The target is a 1,4-alpha-glucan branching enzyme from Bacteroidota, possibly just one domain of it.

Target sequence: METSKQTSNHQQIKQWAEERNGVPTRIKGTGNSTSDGVLRIHFPEHSNADDFEEISWDDFFETFDDKNLNFLYQDEKEDGETSTFHKFVNKD

Starting antibody Fv, with heavy (H:) and light (L:) chains each numbered straight through: VH: EVQLVESGGGLVQPGGSLRLSCAASGFTFSSYIMHWVRQATGKGLEWVSGIYFNGYSYYPDSVKGRFTISRENAKNSLYLQMNSLRAGDTAVYYCARNVWDESTYSELFDVWGQGTTVTVSS VL: DIQMTQSPSTLSASVGDRVTITCRASQSIVKFLAWYQQKPGKAPKLLIYKASILQSGVPSRFSGSGSGTEFTLTISSLQPDDFATYYCKQDLIDYTFGQGTKVEIK

Every structure here is computed, and every change in binding is a model's forecast; none of it has been measured.

## Mutant 1: H:W100N with H:E102Y

Problem. The starting design is our first reference. In its third heavy-chain loop, H:Trp100 lies against target Thr84 and Phe85. Nearby, H:Glu102 forms a salt bridge with target Lys77, hydrogen-bonds to Thr84 and rests on His46. Hey, H:W100N plus H:E102Y: good idea or bad idea for predicted binding?

Solution. Bad idea; predicted binding drops, and the reference stays. H:Asn100 finds no lasting partner on the target, while H:Tyr102 settles against Phe85. The likely reason is lost chemistry: tyrosine has no negative charge to offer Lys77, and asparagine has none of tryptophan's aromatic surface. The two losses come together, so we can't say which costs more.

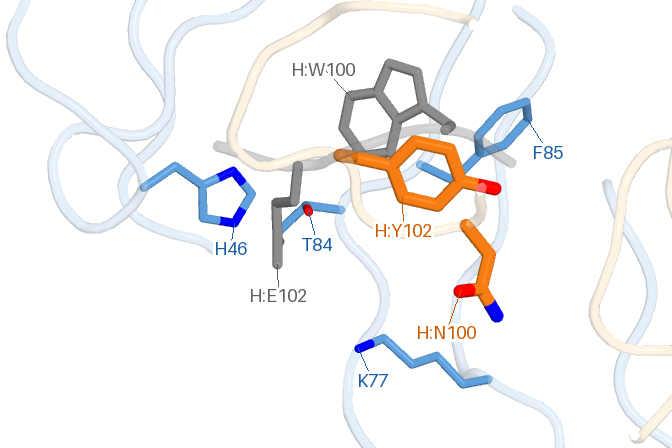
Close-up of H:W100N and H:E102Y with target His46, Lys77, Thr84 and Phe85; old side chains are gray, new ones orange and target residues blue. Dashes in these pictures mark polar contacts in a single prediction; some don't hold up in repeat predictions, and the text doesn't count them.

## Mutant 2: H:S30H with H:S31V

Problem. Two neighbors in the first heavy-chain loop change. H:Ser30 has no steady contact with the target; H:Ser31 sits against target Glu78. Would H:S30H and H:S31V strengthen the predicted grip?

Solution. No, predicted binding stays roughly where it was, and the reference is kept. H:His30 still reaches nothing, and H:Val31 rests on Glu78 just as the serine did. With the contacts unchanged, a flat result is what we might expect.

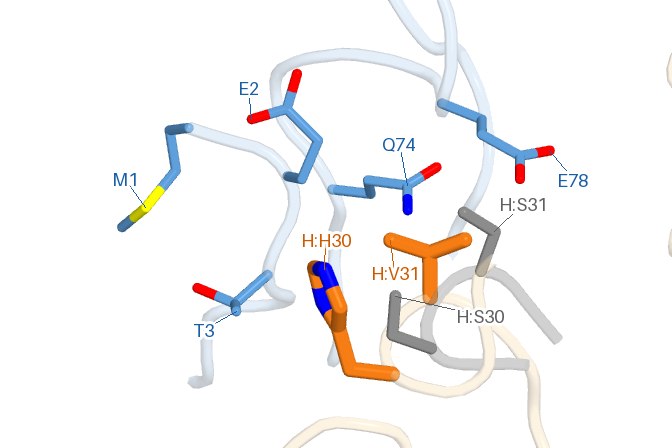
Close-up of H:S30H and H:S31V with target Met1, Glu2, Thr3, Gln74 and Glu78.

## Mutant 3: H:Y52L with L:I53T

Problem. H:Tyr52, in the second heavy-chain loop, spreads over target Leu72, Phe85, Lys87 and Val89. L:Ile53, in the second light-chain loop, has no steady contact. When comparing with the reference, could you kindly tell me if this mutant improves predicted binding?

Solution. No, the prediction puts it on a par, so the reference stays. H:Leu52 keeps only Leu72, and L:Thr53 still touches nothing. Elsewhere, H:Tyr58 now meets Lys87, and H:Trp100 trades its packing on Thr84 for a hydrogen bond to it. H:Glu102 also gains a hydrogen bond to the backbone of Thr84. Perhaps these gains offset the smaller side chain at 52.

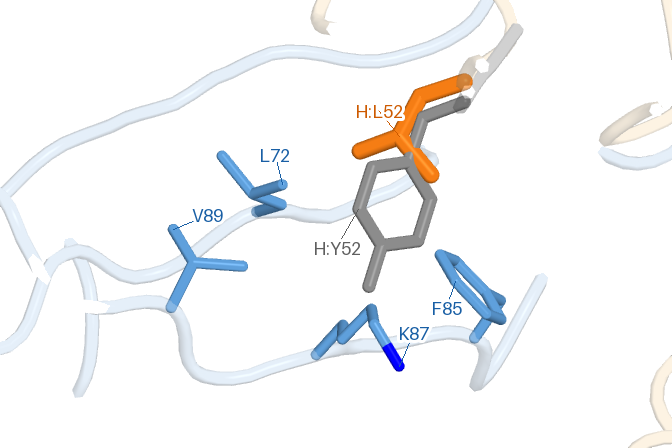
Close-up of H:Y52L with target Leu72, Phe85, Lys87 and Val89.

## Mutant 4: L:S28G with L:L92R

Problem. L:Leu92, in the third light-chain loop, nestles against target Ile27 and Val38, and its backbone hydrogen-bonds to Arg40. L:Ser28, in the first light-chain loop, has no steady contact. Is L:S28G with L:L92R a neutral change as far as predicted binding goes?

Solution. No, it's predicted to be detrimental, and the reference stays. L:Arg92 gives up all three partners and lies against Thr30 instead; L:Gly28 touches nothing steadily. A long, charged side chain probably suits the greasy Ile27 and Val38 poorly. H:Ser31 also loses Glu78, though H:Tyr105 gains Phe43 and L:Val30 gains Asp51.

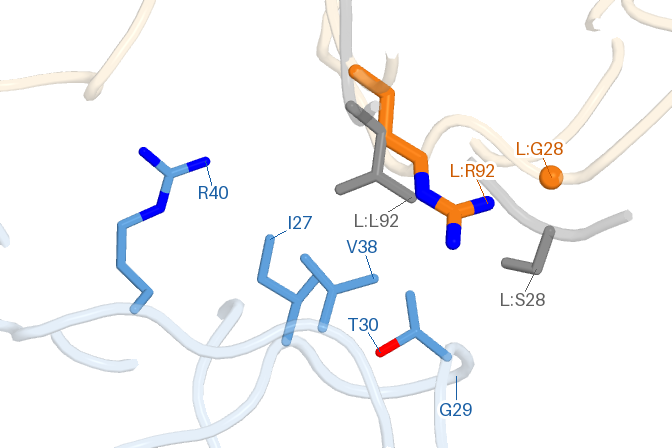
Close-up of L:S28G and L:L92R with target Ile27, Gly29, Thr30, Val38 and Arg40.

## Mutant 5: H:E102R with L:F32L

Problem. H:Glu102 returns, with its salt bridge to target Lys77, its hydrogen bond to Thr84 and its packing on His46. On the light chain, L:Phe32 in the first loop lies against target Ile27. Hey, H:E102R plus L:F32L: good idea or bad idea for predicted binding?

Solution. Bad idea; predicted binding drops, and the reference is unchanged. H:Arg102 still rests on His46, but now holds a positive charge close to positively charged Lys77, which probably repels it. L:Leu32 loses Ile27 and just grazes Arg40. Since both sites lose something, the blame can't be divided.

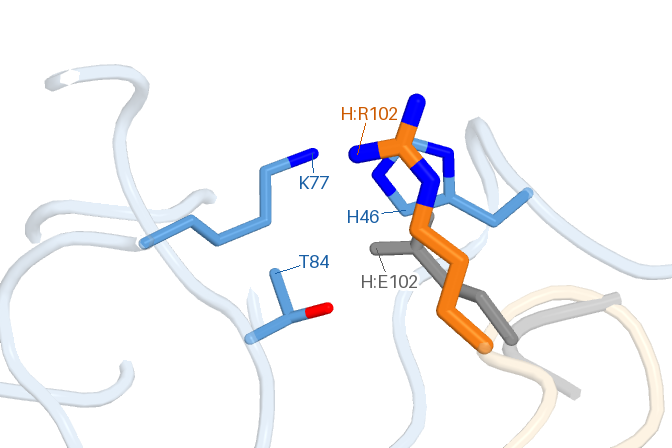
Close-up of H:E102R with target His46, Lys77 and Thr84.

## Mutant 6: L:S28T with L:L92I

Problem. Back to the two light-chain positions of mutant 4, with gentler replacements. L:Ser28 has no steady contact; L:Leu92 touches target Ile27 and Val38 and makes its backbone hydrogen bond to Arg40. Would L:S28T and L:L92I strengthen the predicted grip?

Solution. Yes, the model expects stronger binding, and both substitutions pass into the new reference. L:Ile92 keeps Ile27 and the backbone hydrogen bond but gives up Val38. L:Thr28 makes light contact with Gly29 and Thr30. Elsewhere, H:Tyr105 reaches His42 and L:Val30 reaches Asp51. Isoleucine remains greasy and similar in size, which fits this spot, but the contacts don't clearly explain the gain.

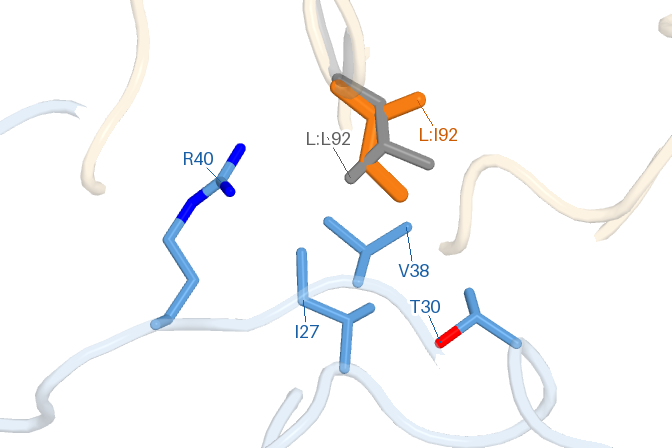
Close-up of L:L92I with target Ile27, Thr30, Val38 and Arg40.

## Mutant 7: H:E107D with L:T28S

Problem. H:Glu107, in the third heavy-chain loop, holds target Lys87 by a salt bridge. L:Thr28, newly arrived, only brushes Gly29 and Thr30, and here it goes back to serine. When comparing with the reference, could you kindly tell me if H:E107D with L:T28S improves predicted binding?

Solution. Yes, binding is predicted to improve, and both substitutions are carried forward. H:Asp107 keeps the salt bridge to Lys87 despite being one carbon shorter, and L:Ser28 still grazes Gly29. H:Asn54 gains packing on Ser4, while H:Phe53 loses Gln74, H:Glu102 loses a hydrogen bond to His46, and H:Tyr105 loses His42. That tally doesn't explain the improvement.

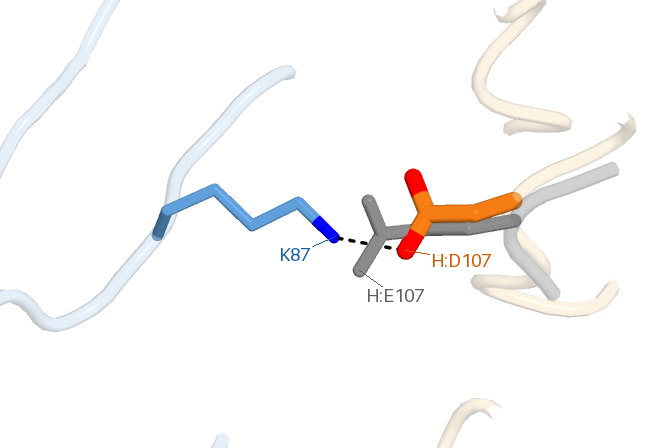
Close-up of H:E107D with target Lys87.

## Mutant 8: H:Y105K with L:D91A

Problem. H:Tyr105, in the third heavy-chain loop, lies on target Phe43 and Phe52. It also hydrogen-bonds to His42, Ser47 and the backbone of Phe43. L:Asp91, in the third light-chain loop, makes only slight contact with Arg40. Is H:Y105K with L:D91A a neutral change as far as predicted binding goes?

Solution. No, it's predicted to be severely detrimental, so the reference stays. The model can't place either new residue reliably, so there are no new contacts to read. A plausible cause is that lysine has no aromatic ring to lay against two phenylalanines.

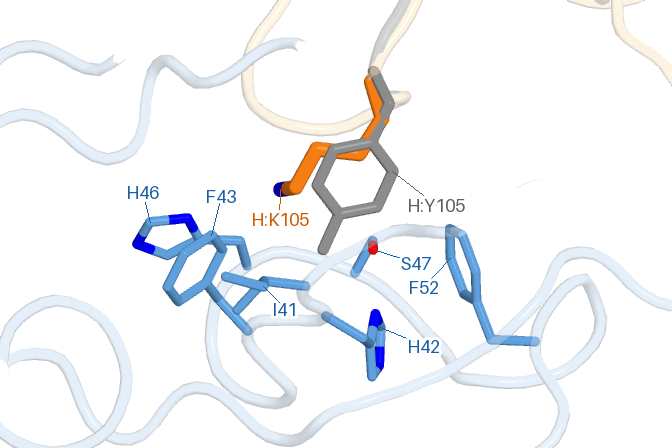
Close-up of H:Y105K with target Ile41, His42, Phe43, His46, Ser47 and Phe52.

## Mutant 9: H:F53L with H:D107E

Problem. H:Phe53, in the second heavy-chain loop, covers target Ser4 and Phe85. H:Asp107 holds Lys87, and here it returns to the original glutamate. Hey, H:F53L plus H:D107E: good idea or bad idea for predicted binding?

Solution. Bad idea; predicted binding falls steeply, and the reference stays. H:Leu53 touches Thr3 and Ser4 but lets go of Phe85, perhaps because it is smaller and not aromatic. H:Glu107 keeps its salt bridge. H:Asn54 loses its backbone hydrogen bond to Ser4, while H:Tyr32, H:Tyr105 and L:Tyr95 all gain contacts. The contacts alone hardly account for so large a fall.

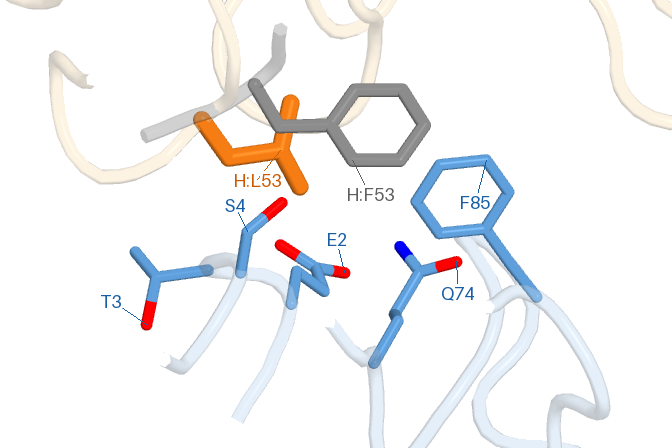
Close-up of H:F53L with target Glu2, Thr3, Ser4, Gln74 and Phe85.

## Mutant 10: H:D107P with L:K50L

Problem. Two salt bridges are at stake: H:Asp107 with target Lys87, and L:Lys50, in the second light-chain loop, with target Asp51. Would H:D107P and L:K50L strengthen the predicted grip?

Solution. No, the grip is predicted to weaken greatly, and the reference stays. Neither new residue gets a trustworthy position in the model. Still, proline and leucine carry no side-chain charge, so neither salt bridge can form, and that is the likely trouble. Which loss matters more is left open.

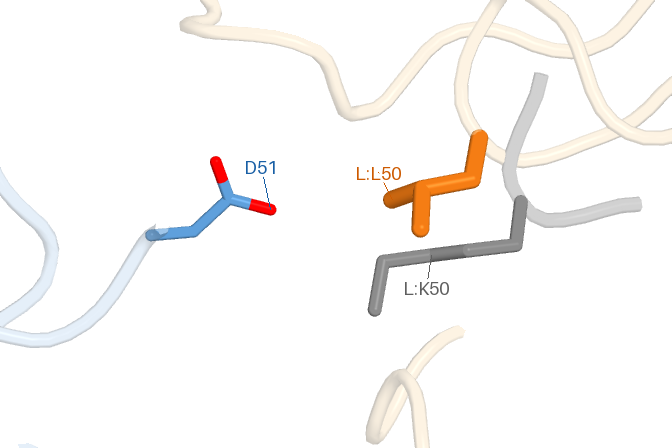
Close-up of L:K50L with target Asp51.

## Mutant 11: H:T28D with H:Y105I

Problem. H:Thr28, in the first heavy-chain loop, hydrogen-bonds to target Glu78 and lies against it. H:Tyr105 has its packing on Phe43 and Phe52 and its hydrogen bonds to His42, Ser47 and the backbone of Phe43. When comparing with the reference, could you kindly tell me if H:T28D with H:Y105I improves predicted binding?

Solution. No, binding is predicted to decline sharply, and the reference stays. H:Ile105 retains only Phe52; with neither ring nor hydroxyl, it can't replace what tyrosine did. H:Asp28 still lies by Glu78, but now as one negative charge beside another. H:Glu102 also loses its hydrogen bond to the backbone of Thr84. Both substitutions look unfavorable, and their shares can't be separated.

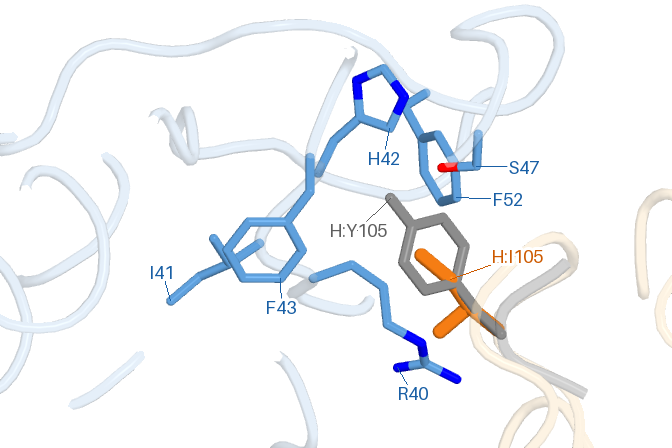
Close-up of H:Y105I with target Arg40, Ile41, His42, Phe43, Ser47 and Phe52.

## Mutant 12: H:Y52I with L:I92F

Problem. H:Tyr52 still spans target Leu72, Phe85, Lys87 and Val89. L:Ile92 rests on Ile27, with its backbone hydrogen-bonded to Arg40. Is H:Y52I with L:I92F a neutral change as far as predicted binding goes?

Solution. No, it's predicted to be detrimental, and the reference stays. H:Ile52 keeps Leu72 and Phe85 only. L:Phe92 holds Ile27 and the backbone hydrogen bond and adds Val38, yet L:Val30 and L:Phe32 lose Ile27 and L:Ile93 loses Val38. The bulkier phenylalanine may be crowding its neighbors out. Small gains by H:Phe53, H:Tyr58 and H:Tyr105 don't rescue the prediction.

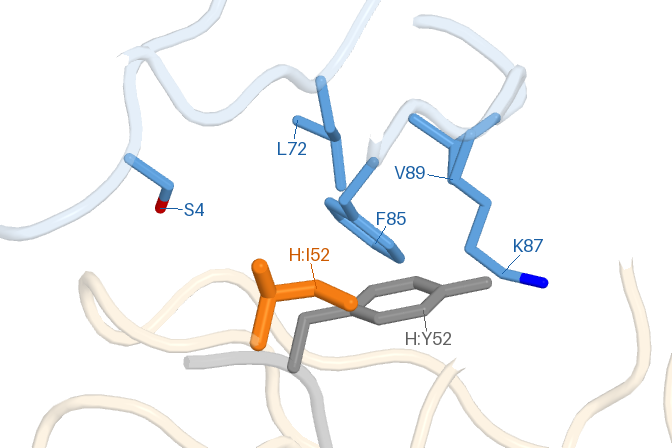
Close-up of H:Y52I with target Ser4, Leu72, Phe85, Lys87 and Val89.

## Mutant 13: H:N54Y with H:D107E

Problem. H:Asn54, in the second heavy-chain loop, lies against target Ser4 and hydrogen-bonds to it through both backbone and side chain. H:Asp107, on Lys87, again becomes glutamate. Hey, H:N54Y plus H:D107E: good idea or bad idea for predicted binding?

Solution. Bad idea; predicted binding drops heavily, and the reference stays. H:Tyr54 leans on Thr3 and Ser4, but both hydrogen bonds are gone, perhaps because the larger side chain sits differently. H:Glu107 again keeps its salt bridge, so its contacts show no fault. H:Tyr32, H:Phe53 and H:Tyr105 each pick up a contact, without enough benefit.

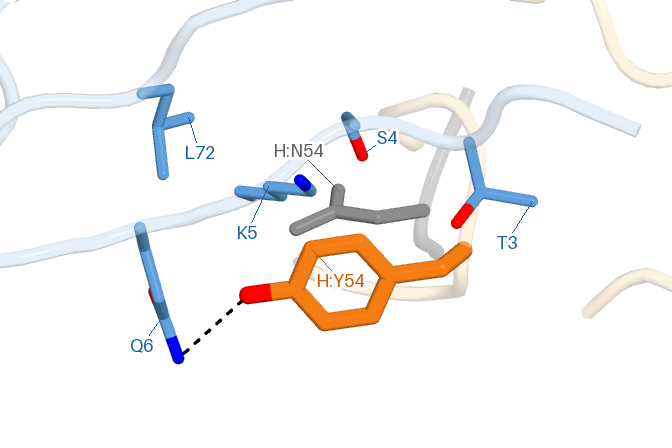
Close-up of H:N54Y with target Thr3, Ser4, Lys5, Gln6 and Leu72.

## Mutant 14: L:V30A with L:K31S

Problem. In the first light-chain loop, L:Val30 touches target Ile27 and Asp51, and L:Lys31 only skims Asp51. Would L:V30A and L:K31S strengthen the predicted grip?

Solution. Yes, the grip is predicted to strengthen, and both substitutions join the reference. L:Ala30 keeps Asp51 but loses Ile27, while L:Ser31 hydrogen-bonds to Asp51. L:Phe32 now also meets Asp51 and Phe52, and L:Ser28 settles on Gly29. Smaller side chains may let this loop sit closer, though the pair was only tried together.

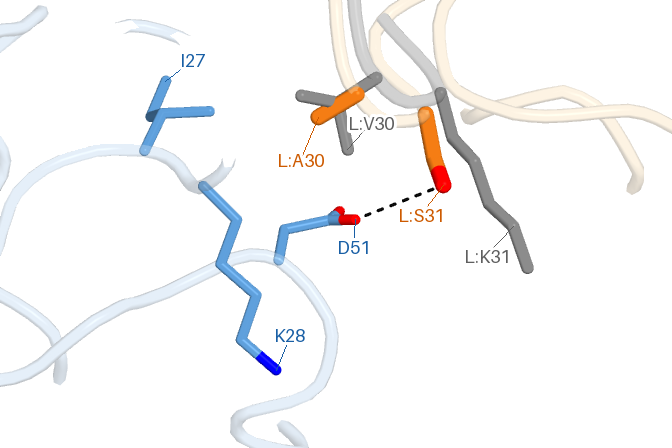
Close-up of L:V30A and L:K31S with target Ile27, Lys28 and Asp51.

## Mutant 15: H:Y105R with H:D107T

Problem. H:Tyr105 has its two phenylalanines and its hydrogen bonds; H:Asp107 has its salt bridge to target Lys87. When comparing with the reference, could you kindly tell me if H:Y105R with H:D107T improves predicted binding?

Solution. No, binding is predicted to decline drastically, and the reference stays. H:Arg105 is hardly idle: it covers Phe43, Ser47 and Phe52 and hydrogen-bonds to Thr84. But H:Thr107 has no steady contact, since a neutral side chain can't form the salt bridge. That loss, along with tyrosine's ring, probably outweighs the new contacts.

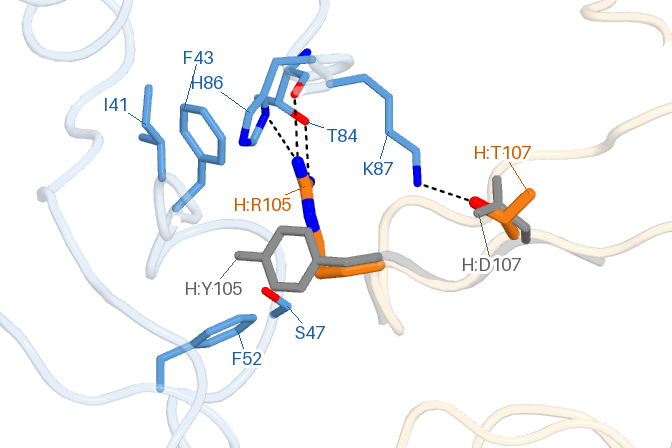
Close-up of H:Y105R and H:D107T with target Ile41, Phe43, Ser47, Phe52, Thr84, His86 and Lys87.

## What this target wants

The overall best is the reference set by mutant 14, predicted to bind far better than the start. It carries H:E107D, L:V30A, L:K31S and L:L92I.

Final design: VH: EVQLVESGGGLVQPGGSLRLSCAASGFTFSSYIMHWVRQATGKGLEWVSGIYFNGYSYYPDSVKGRFTISRENAKNSLYLQMNSLRAGDTAVYYCARNVWDESTYSDLFDVWGQGTTVTVSS VL: DIQMTQSPSTLSASVGDRVTITCRASQSIASFLAWYQQKPGKAPKLLIYKASILQSGVPSRFSGSGSGTEFTLTISSLQPDDFATYYCKQDIIDYTFGQGTKVEIK

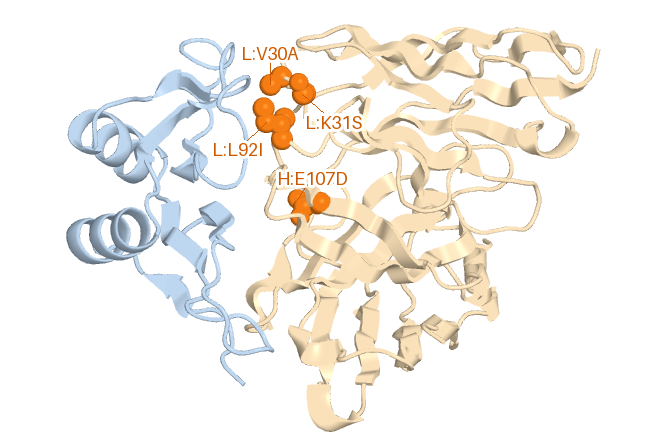
The whole final complex, with the target in pale blue, the binder in pale orange and the side chains that differ from the start as orange spheres.

What do the predictions favor? At H:105, a tyrosine, whose ring meets Phe43 and Phe52 and whose side chain hydrogen-bonds nearby; lysine, isoleucine and arginine all came with steep predicted losses, though never alone. At H:107, an acid for Lys87, preferably aspartate: proline and threonine fared badly, and so did both returns to glutamate, always with a partner change. At H:102, another acid, facing Lys77; avoid positive charge there.

On the light chain, L:92 favors a mid-sized greasy residue, with isoleucine in the best design and arginine and phenylalanine in weaker ones. L:Lys50 suits Asp51, L:Phe32 suits Ile27, and small residues at L:30 and L:31 look welcome.

H:Phe53 and H:Asn54 seem worth keeping, on the evidence of one paired test each. H:30 and H:31 look tolerant, and H:52 may be, since leucine there was neutral. Beside Glu78, avoid adding negative charge at H:28. Because every mutant changed two residues, these remain leanings, best checked one substitution at a time.